Binder variants against a type II toxin-antitoxin system RelE/ParE family toxin

Target sequence: MTWKIEYPYEDVEQFILKLPAGLSAKYFHLTDLMIEFGANLGMPHTKPMSTGLFELRVKGKEGIARVFYCTKVGKRIIMLHGFIKKTPKTPSKDLRKAERRFKEVKDET

Starting binder sequence: MSEEAKRYIKAAEDFLEKKLKEVKSEKAKKAQRKEFETASYMISKTDSEKKMERYLGEFKKIVNEIVKKANQ

Predicted complex (target, then binder):
Amino acid sequence: MTWKIEYPYEDVEQFILKLPAGLSAKYFHLTDLMIEFGANLGMPHTKPMSTGLFELRVKGKEGIARVFYCTKVGKRIIMLHGFIKKTPKTPSKDLRKAERRFKEVKDET
Amino acid sequence: MSEEAKRYIKAAEDFLEKKLKEVKSEKAKKAQRKEFETASYMISKTDSEKKMERYLGEFKKIVNEIVKKANQ
């Protein structure tokens, strides 16, 4: 059974749908790898942030996007929050939003 | 892929074909086709008809903006 990617948050869906072409192609390439091989592709593509919380790192010709996600039982990858990287470090507001949504998803069955 | 997903992708394709005729710019046509590919992929990967409908709606909105800008 392969992994499944889920989008419970509409703003994340909108973010993905509006990605510029190069970032979009790279994002879907990476998520296709995650579907086949699992949530932890390893650096430089994924970075663990805390137990069960990860950051997907998408580099393309238009710049860099980051997408936070978590895992749930049953080979499920849950996309939590995405943003366009403008600084070397992840802004604290984006990390806090991802952590809040991680808790929300974890508290669901 | 579900039968519902196929119907939504067909609707997106029909909309694309109509909107391609409304621009001359190959750059605009390419942008429209990229949006169709993205929407089709996301529709094909969900079991939720509510999400299929949302993806189709967002696709149409984005394509309409591309056409509007191309014809300014």

All structures and binding outcomes described here were predicted by computation, not measured.

Variant 1. Replacing Y with K at position 41, in the binder's second helix, was predicted to impair binding. Y41 had rested against target F28 and hydrogen-bonded to target D32. The lysine variant could not be placed reliably on the target, so no new contacts were available to explain the result. The starting design remained the running best.

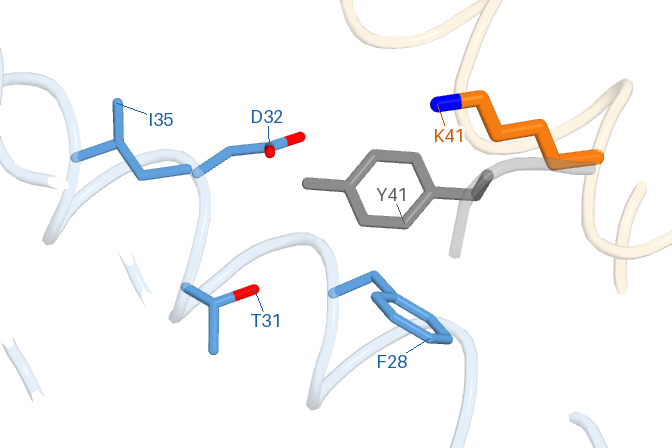
Y to K at binder position 41, with the old side chain in gray, the new one in orange and target F28, T31, D32 and I35 in blue. Only one of the repeated predictions is pictured each time, with dashes for its possible hydrogen bonds; the text counts only contacts that most of the models share.

Variant 2. For K to R at position 45, also in helix 2, the predicted effect was positive. K45 had made no lasting contact with the target, whereas R45 formed a salt bridge with target D32. Both side chains are positively charged, so the gain probably came from arginine's longer reach and its guanidinium group, which pairs well with a carboxylate. R45 was carried forward.

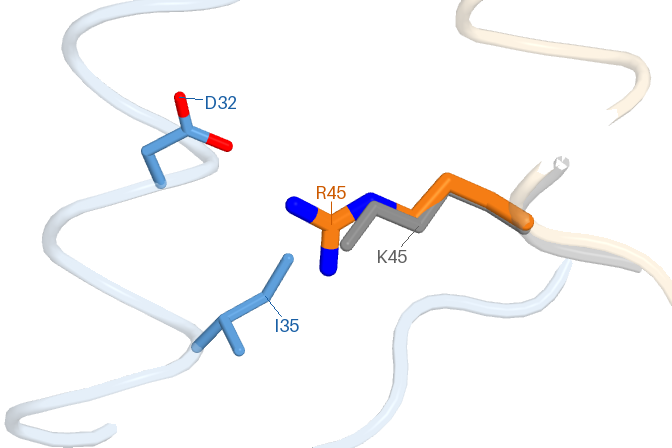
K to R at binder position 45, shown with target D32 and I35.

Variant 3. K to R at position 51, in helix 3, was predicted to diminish binding sharply. K51 had donated a hydrogen bond to the backbone of target Y7 and formed a salt bridge with target E13. With arginine, no dependable binding mode emerged. Since the charge was preserved, the site may depend on the size and geometry of lysine's compact tip. K51 was retained.

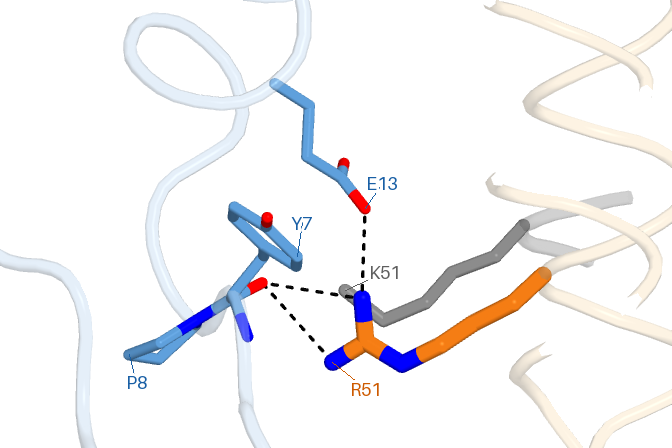
K to R at binder position 51, shown with target Y7, P8 and E13.

Variant 4. The replacement of M with F at position 42, in helix 2, had a strongly negative predicted effect. M42 had lain against the rings of target Y7 and F28, while the variant's position on the target was uncertain. Phenylalanine is also hydrophobic, but its rigid ring may not fit a space to which flexible methionine can adapt. The running best kept M42.

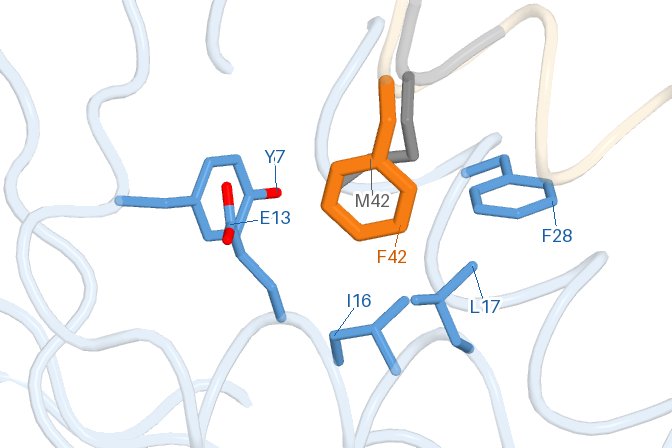
M to F at binder position 42, with target Y7, E13, I16, L17 and F28.

Variant 5. Changing K to L at position 51 was predicted to impair binding severely, and the replacement was dropped. Leucine's side chain can supply neither the hydrogen bond to the target Y7 backbone nor the salt bridge to target E13, and no convincing complex was obtained. Together with the arginine result, this suggested that both polar chemistry and shape mattered here.

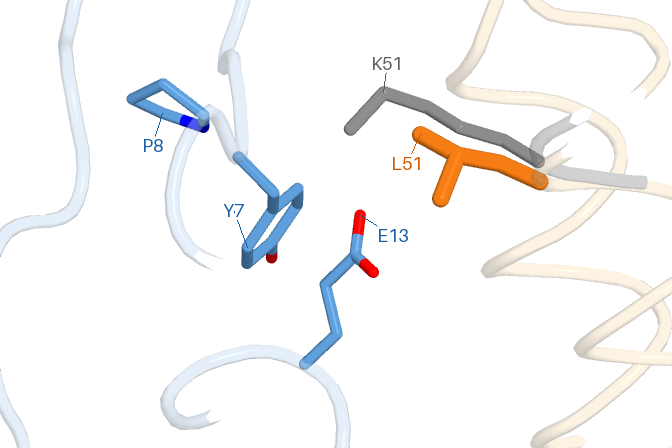
K to L at binder position 51, with target Y7, P8 and E13.

Variant 6. With R to W at position 45, the predicted effect was strongly negative. R45 had paired with target D32, and the tryptophan variant had no well-defined placement. A bulky, neutral indole cannot balance an acidic side chain, so loss of the salt bridge was a plausible cause. R45 stayed in the running best.

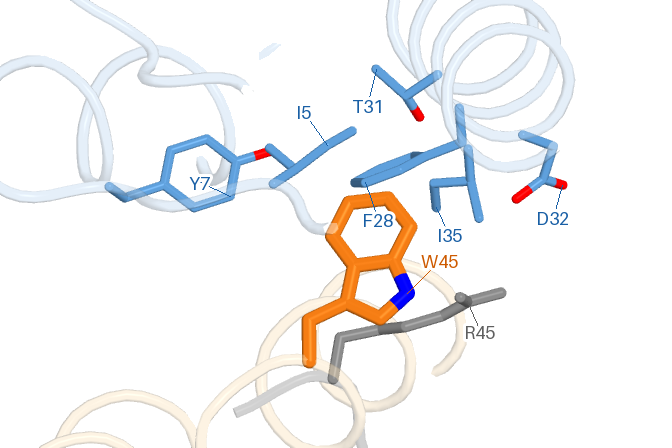
R to W at binder position 45, with target I5, Y7, F28, T31, D32 and I35.

Variant 7. Y to K at position 41, now made in the design carrying R45, was predicted to boost binding greatly. K41 lay against target F28, as the tyrosine had, and formed a salt bridge with target D32 in place of the tyrosine's packing and hydrogen bond. One helical turn away, binder R45 gained contact with target F28 and a hydrogen bond to target T31, while binder E58 lost its hydrogen bond to target Q14. The same replacement had been unfavorable alongside K45, so its value depended on position 45. Removing the ring may have let the arginine settle closer to the target. This variant became the running best.

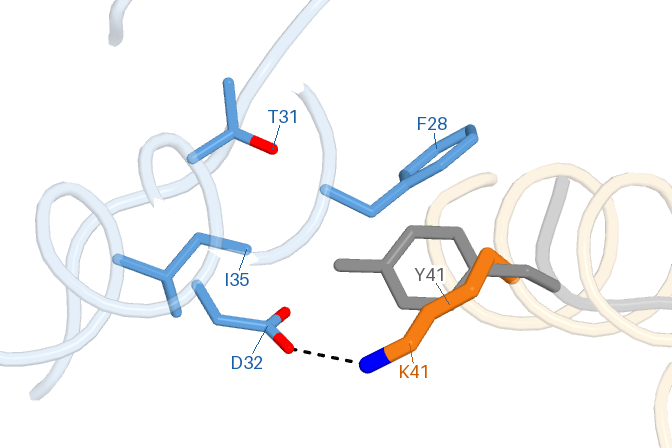
Y to K at binder position 41, shown with target F28, T31, D32 and I35.

Variant 8. R to W at position 45, repeated with K41 present, was predicted to diminish binding markedly. This time the tryptophan could be located, spread across target I5, Y7, Y27, F28, T31 and I35. Arginine had also touched target F28 and I35, but added a hydrogen bond to T31 and a salt bridge with D32. The broader packing apparently could not make up for those polar interactions, and R45 was again retained.

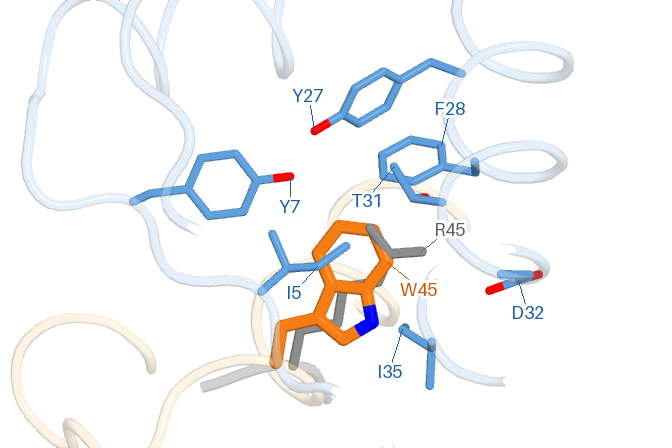
R to W at binder position 45, with target I5, Y7, Y27, F28, T31, D32 and I35.

Variant 9. Replacing K with D at position 34, in helix 2, was predicted to improve binding. D34 kept the lysine's contact with target A21 but gave up its hydrogen bond to the backbone of target L19. Elsewhere, binder M42 came against target E13, binder R45 hydrogen-bonded to the target F28 backbone, and binder E58 met target Q14. The local contacts did not explain the gain, though the shorter, acidic side chain may have allowed a small adjustment across the interface. D34 joined K41 and R45 in the running best.

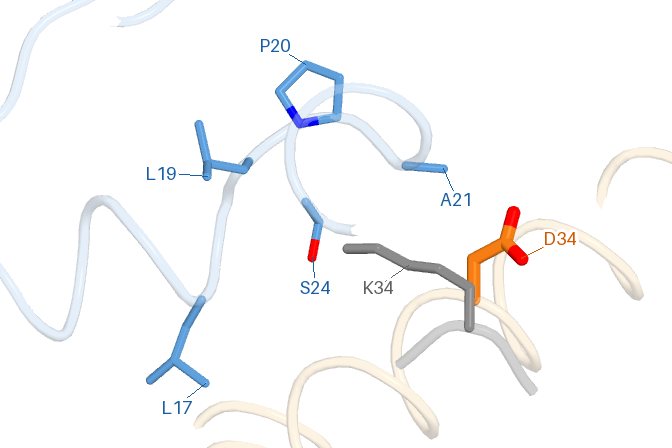
K to D at binder position 34, with target L17, L19, P20, A21 and S24.

Variant 10. A large negative effect was predicted for M to Y at position 42. By this stage M42 was nestled among target Y7, E13, I16, L17 and F28, a mostly hydrophobic patch. Tyrosine, like phenylalanine before it, gave no trustworthy arrangement of the two proteins. This supported the inference that the patch had too little room for a rigid aromatic ring. M42 was kept.

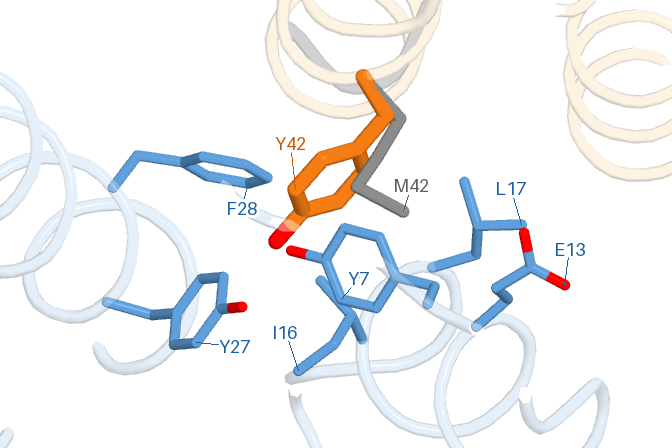
M to Y at binder position 42, overlaid on the earlier design's pose, with target Y7, E13, I16, L17, Y27 and F28.

Variant 11. R to V at position 54, in helix 3, was predicted to impair binding greatly. R54 had leaned on target E10 and formed salt bridges with both E10 and E13. The valine variant could not be positioned with confidence. Short and uncharged, valine probably left these glutamates less well compensated, and its branched side chain is also less suited to a helix. The running best was unchanged.

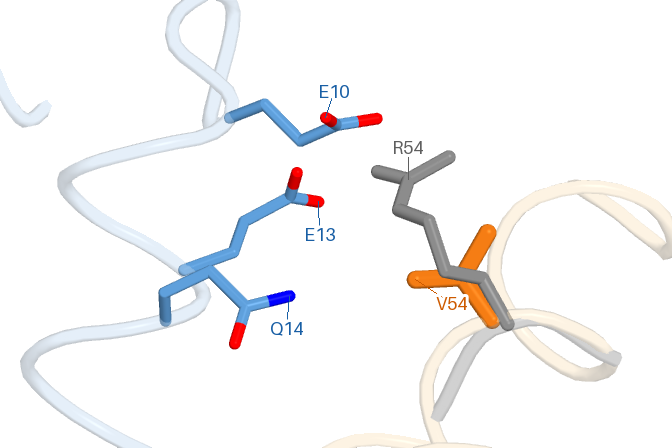
R to V at binder position 54, overlaid on the earlier design's pose, with target E10, E13 and Q14.

Variant 12. For K to D at position 51, the predicted effect was strongly negative. No reliable complex emerged. Aspartate cannot reproduce lysine's hydrogen bond to the target Y7 backbone, and it would bring a negative charge toward target E13. Repulsion may have contributed, but the arginine and leucine variants suggested that losing lysine's particular fit was costly in itself. K51 stayed.

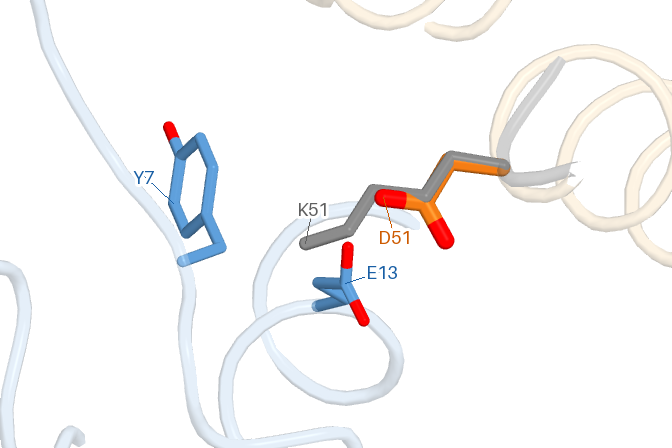
K to D at binder position 51, superimposed on the earlier design's pose, with target Y7 and E13.

Variant 13. Changing R to K at position 54 was predicted to leave binding about the same. K54 kept the salt bridge with target E13 but lost the contacts with target E10, and binder M42 no longer touched target E13. Set beside the valine result, this implied that a positive charge within reach of E13 mattered more than the link to E10. With no clear gain, the running best kept R54.

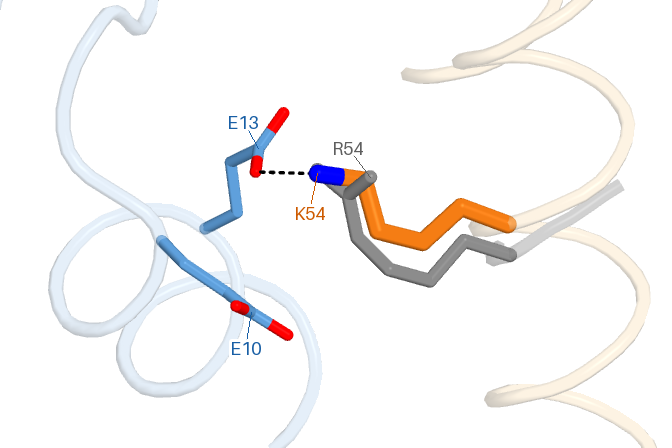
R to K at binder position 54, shown with target E10 and E13.

Variant 14. The replacement of L with E at position 20, in helix 1, was predicted to diminish binding severely. L20 had no persistent contact with the target, and the variant's binding mode was unresolved, so interface contacts offered no explanation. The leucine may help hold the binder's own helices together, a role that a charged glutamate would fill poorly. The replacement was not carried forward.

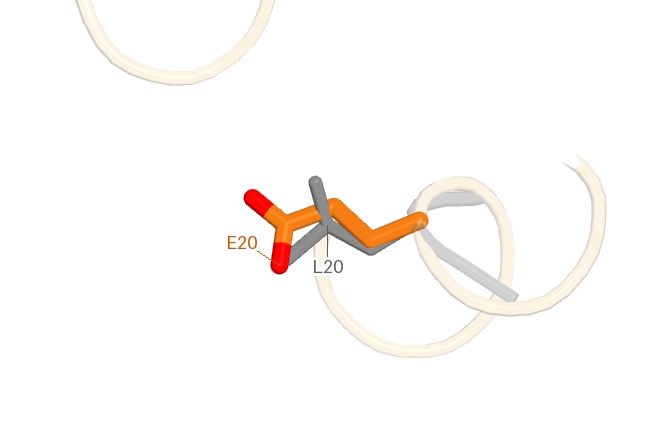
L to E at binder position 20, overlaid on the earlier design's pose, with no target residue near enough to be drawn.

Variant 15. E to M at position 35, in helix 2, had a negative predicted effect. E35 had only grazed target L17 and L19, whereas M35 packed against L17. That added hydrophobic contact did not account for the decline. The glutamate may have been useful for its charge or for interactions within the binder, and it remained in the running best.

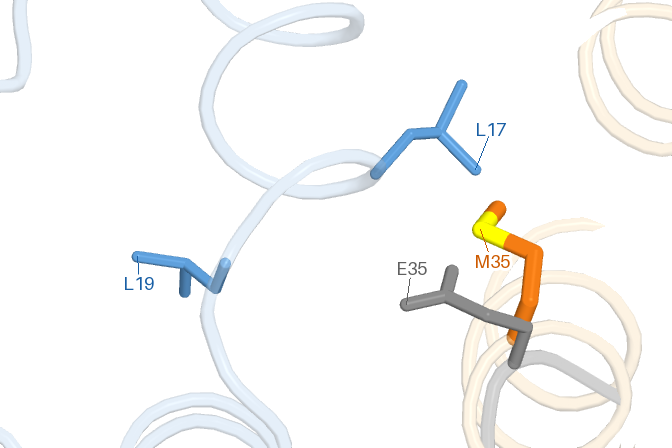
E to M at binder position 35, shown with target L17 and L19.

Variant 16. Replacing T with W at position 38, in helix 2, was predicted to impair binding sharply. T38 had fitted against target L17 and F28 while hydrogen-bonding to target S24. The tryptophan variant found no well-supported position on the target. Its much larger side chain probably crowded this close approach between the helices, besides removing the threonine hydroxyl. T38 was retained.

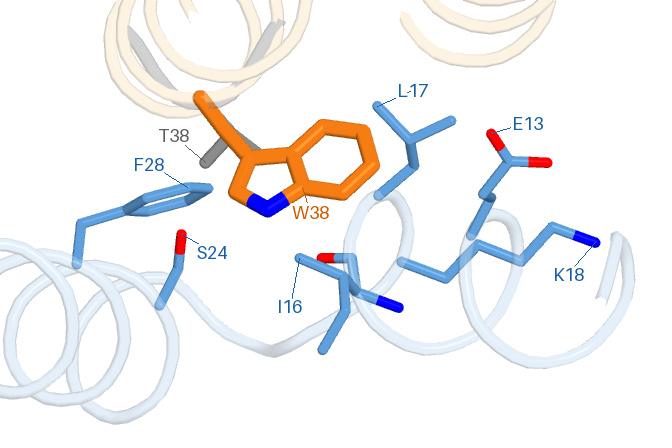
T to W at binder position 38, superimposed on the earlier design's pose, with target E13, I16, L17, K18, S24 and F28.

The best design overall was variant 9, which combined K to R at position 45, Y to K at position 41 and K to D at position 34. Together these replacements were predicted to improve binding greatly over the start, and the interface was modelled with confidence.

Final binder sequence: MSEEAKRYIKAAEDFLEKKLKEVKSEKAKKAQRDEFETASKMISRTDSEKKMERYLGEFKKIVNEIVKKANQ

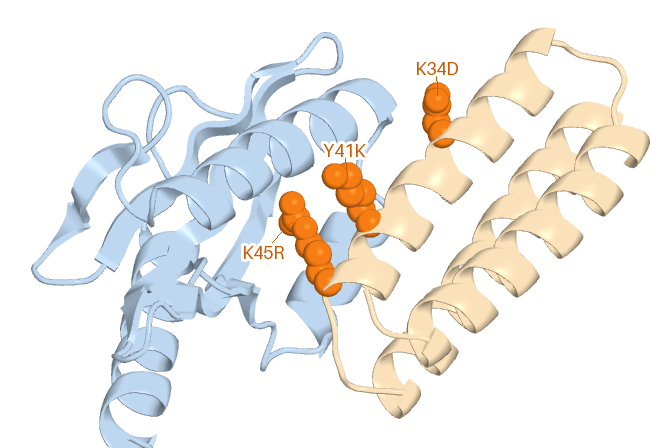
The whole final complex, with the target in pale blue, the binder in pale orange and the side chains that differ from the start as orange spheres.

Against this target, the predictions favored a closely fitted hydrophobic center flanked by positive charges. At the center, binder helix 2 covered target L17 and F28 with a small, hydroxyl-bearing T38 and a flexible M42. On one flank, binder K41 and R45 both paired with target D32, and lysine at 41 was favored only once arginine occupied 45. At binder position 34, beside target A21, aspartate was preferred to lysine.

On the other flank, binder helix 3 met the acidic target residues E10 and E13. Binder position 51 favored lysine over every alternative tried, while position 54 accepted either arginine or lysine. Binder D47 paired with target K4, binder Y55 contacted target E13 and L17, and binder E58 lay against target Q14 and L17, although no variant tested these positions.

The predictions argued against bulky aromatic side chains at binder positions 38, 42 and 45, even where they added packing, and against removing the positive charge at 45, 51 or 54. They also disfavored methionine at 35 and glutamate in place of L20, away from the interface.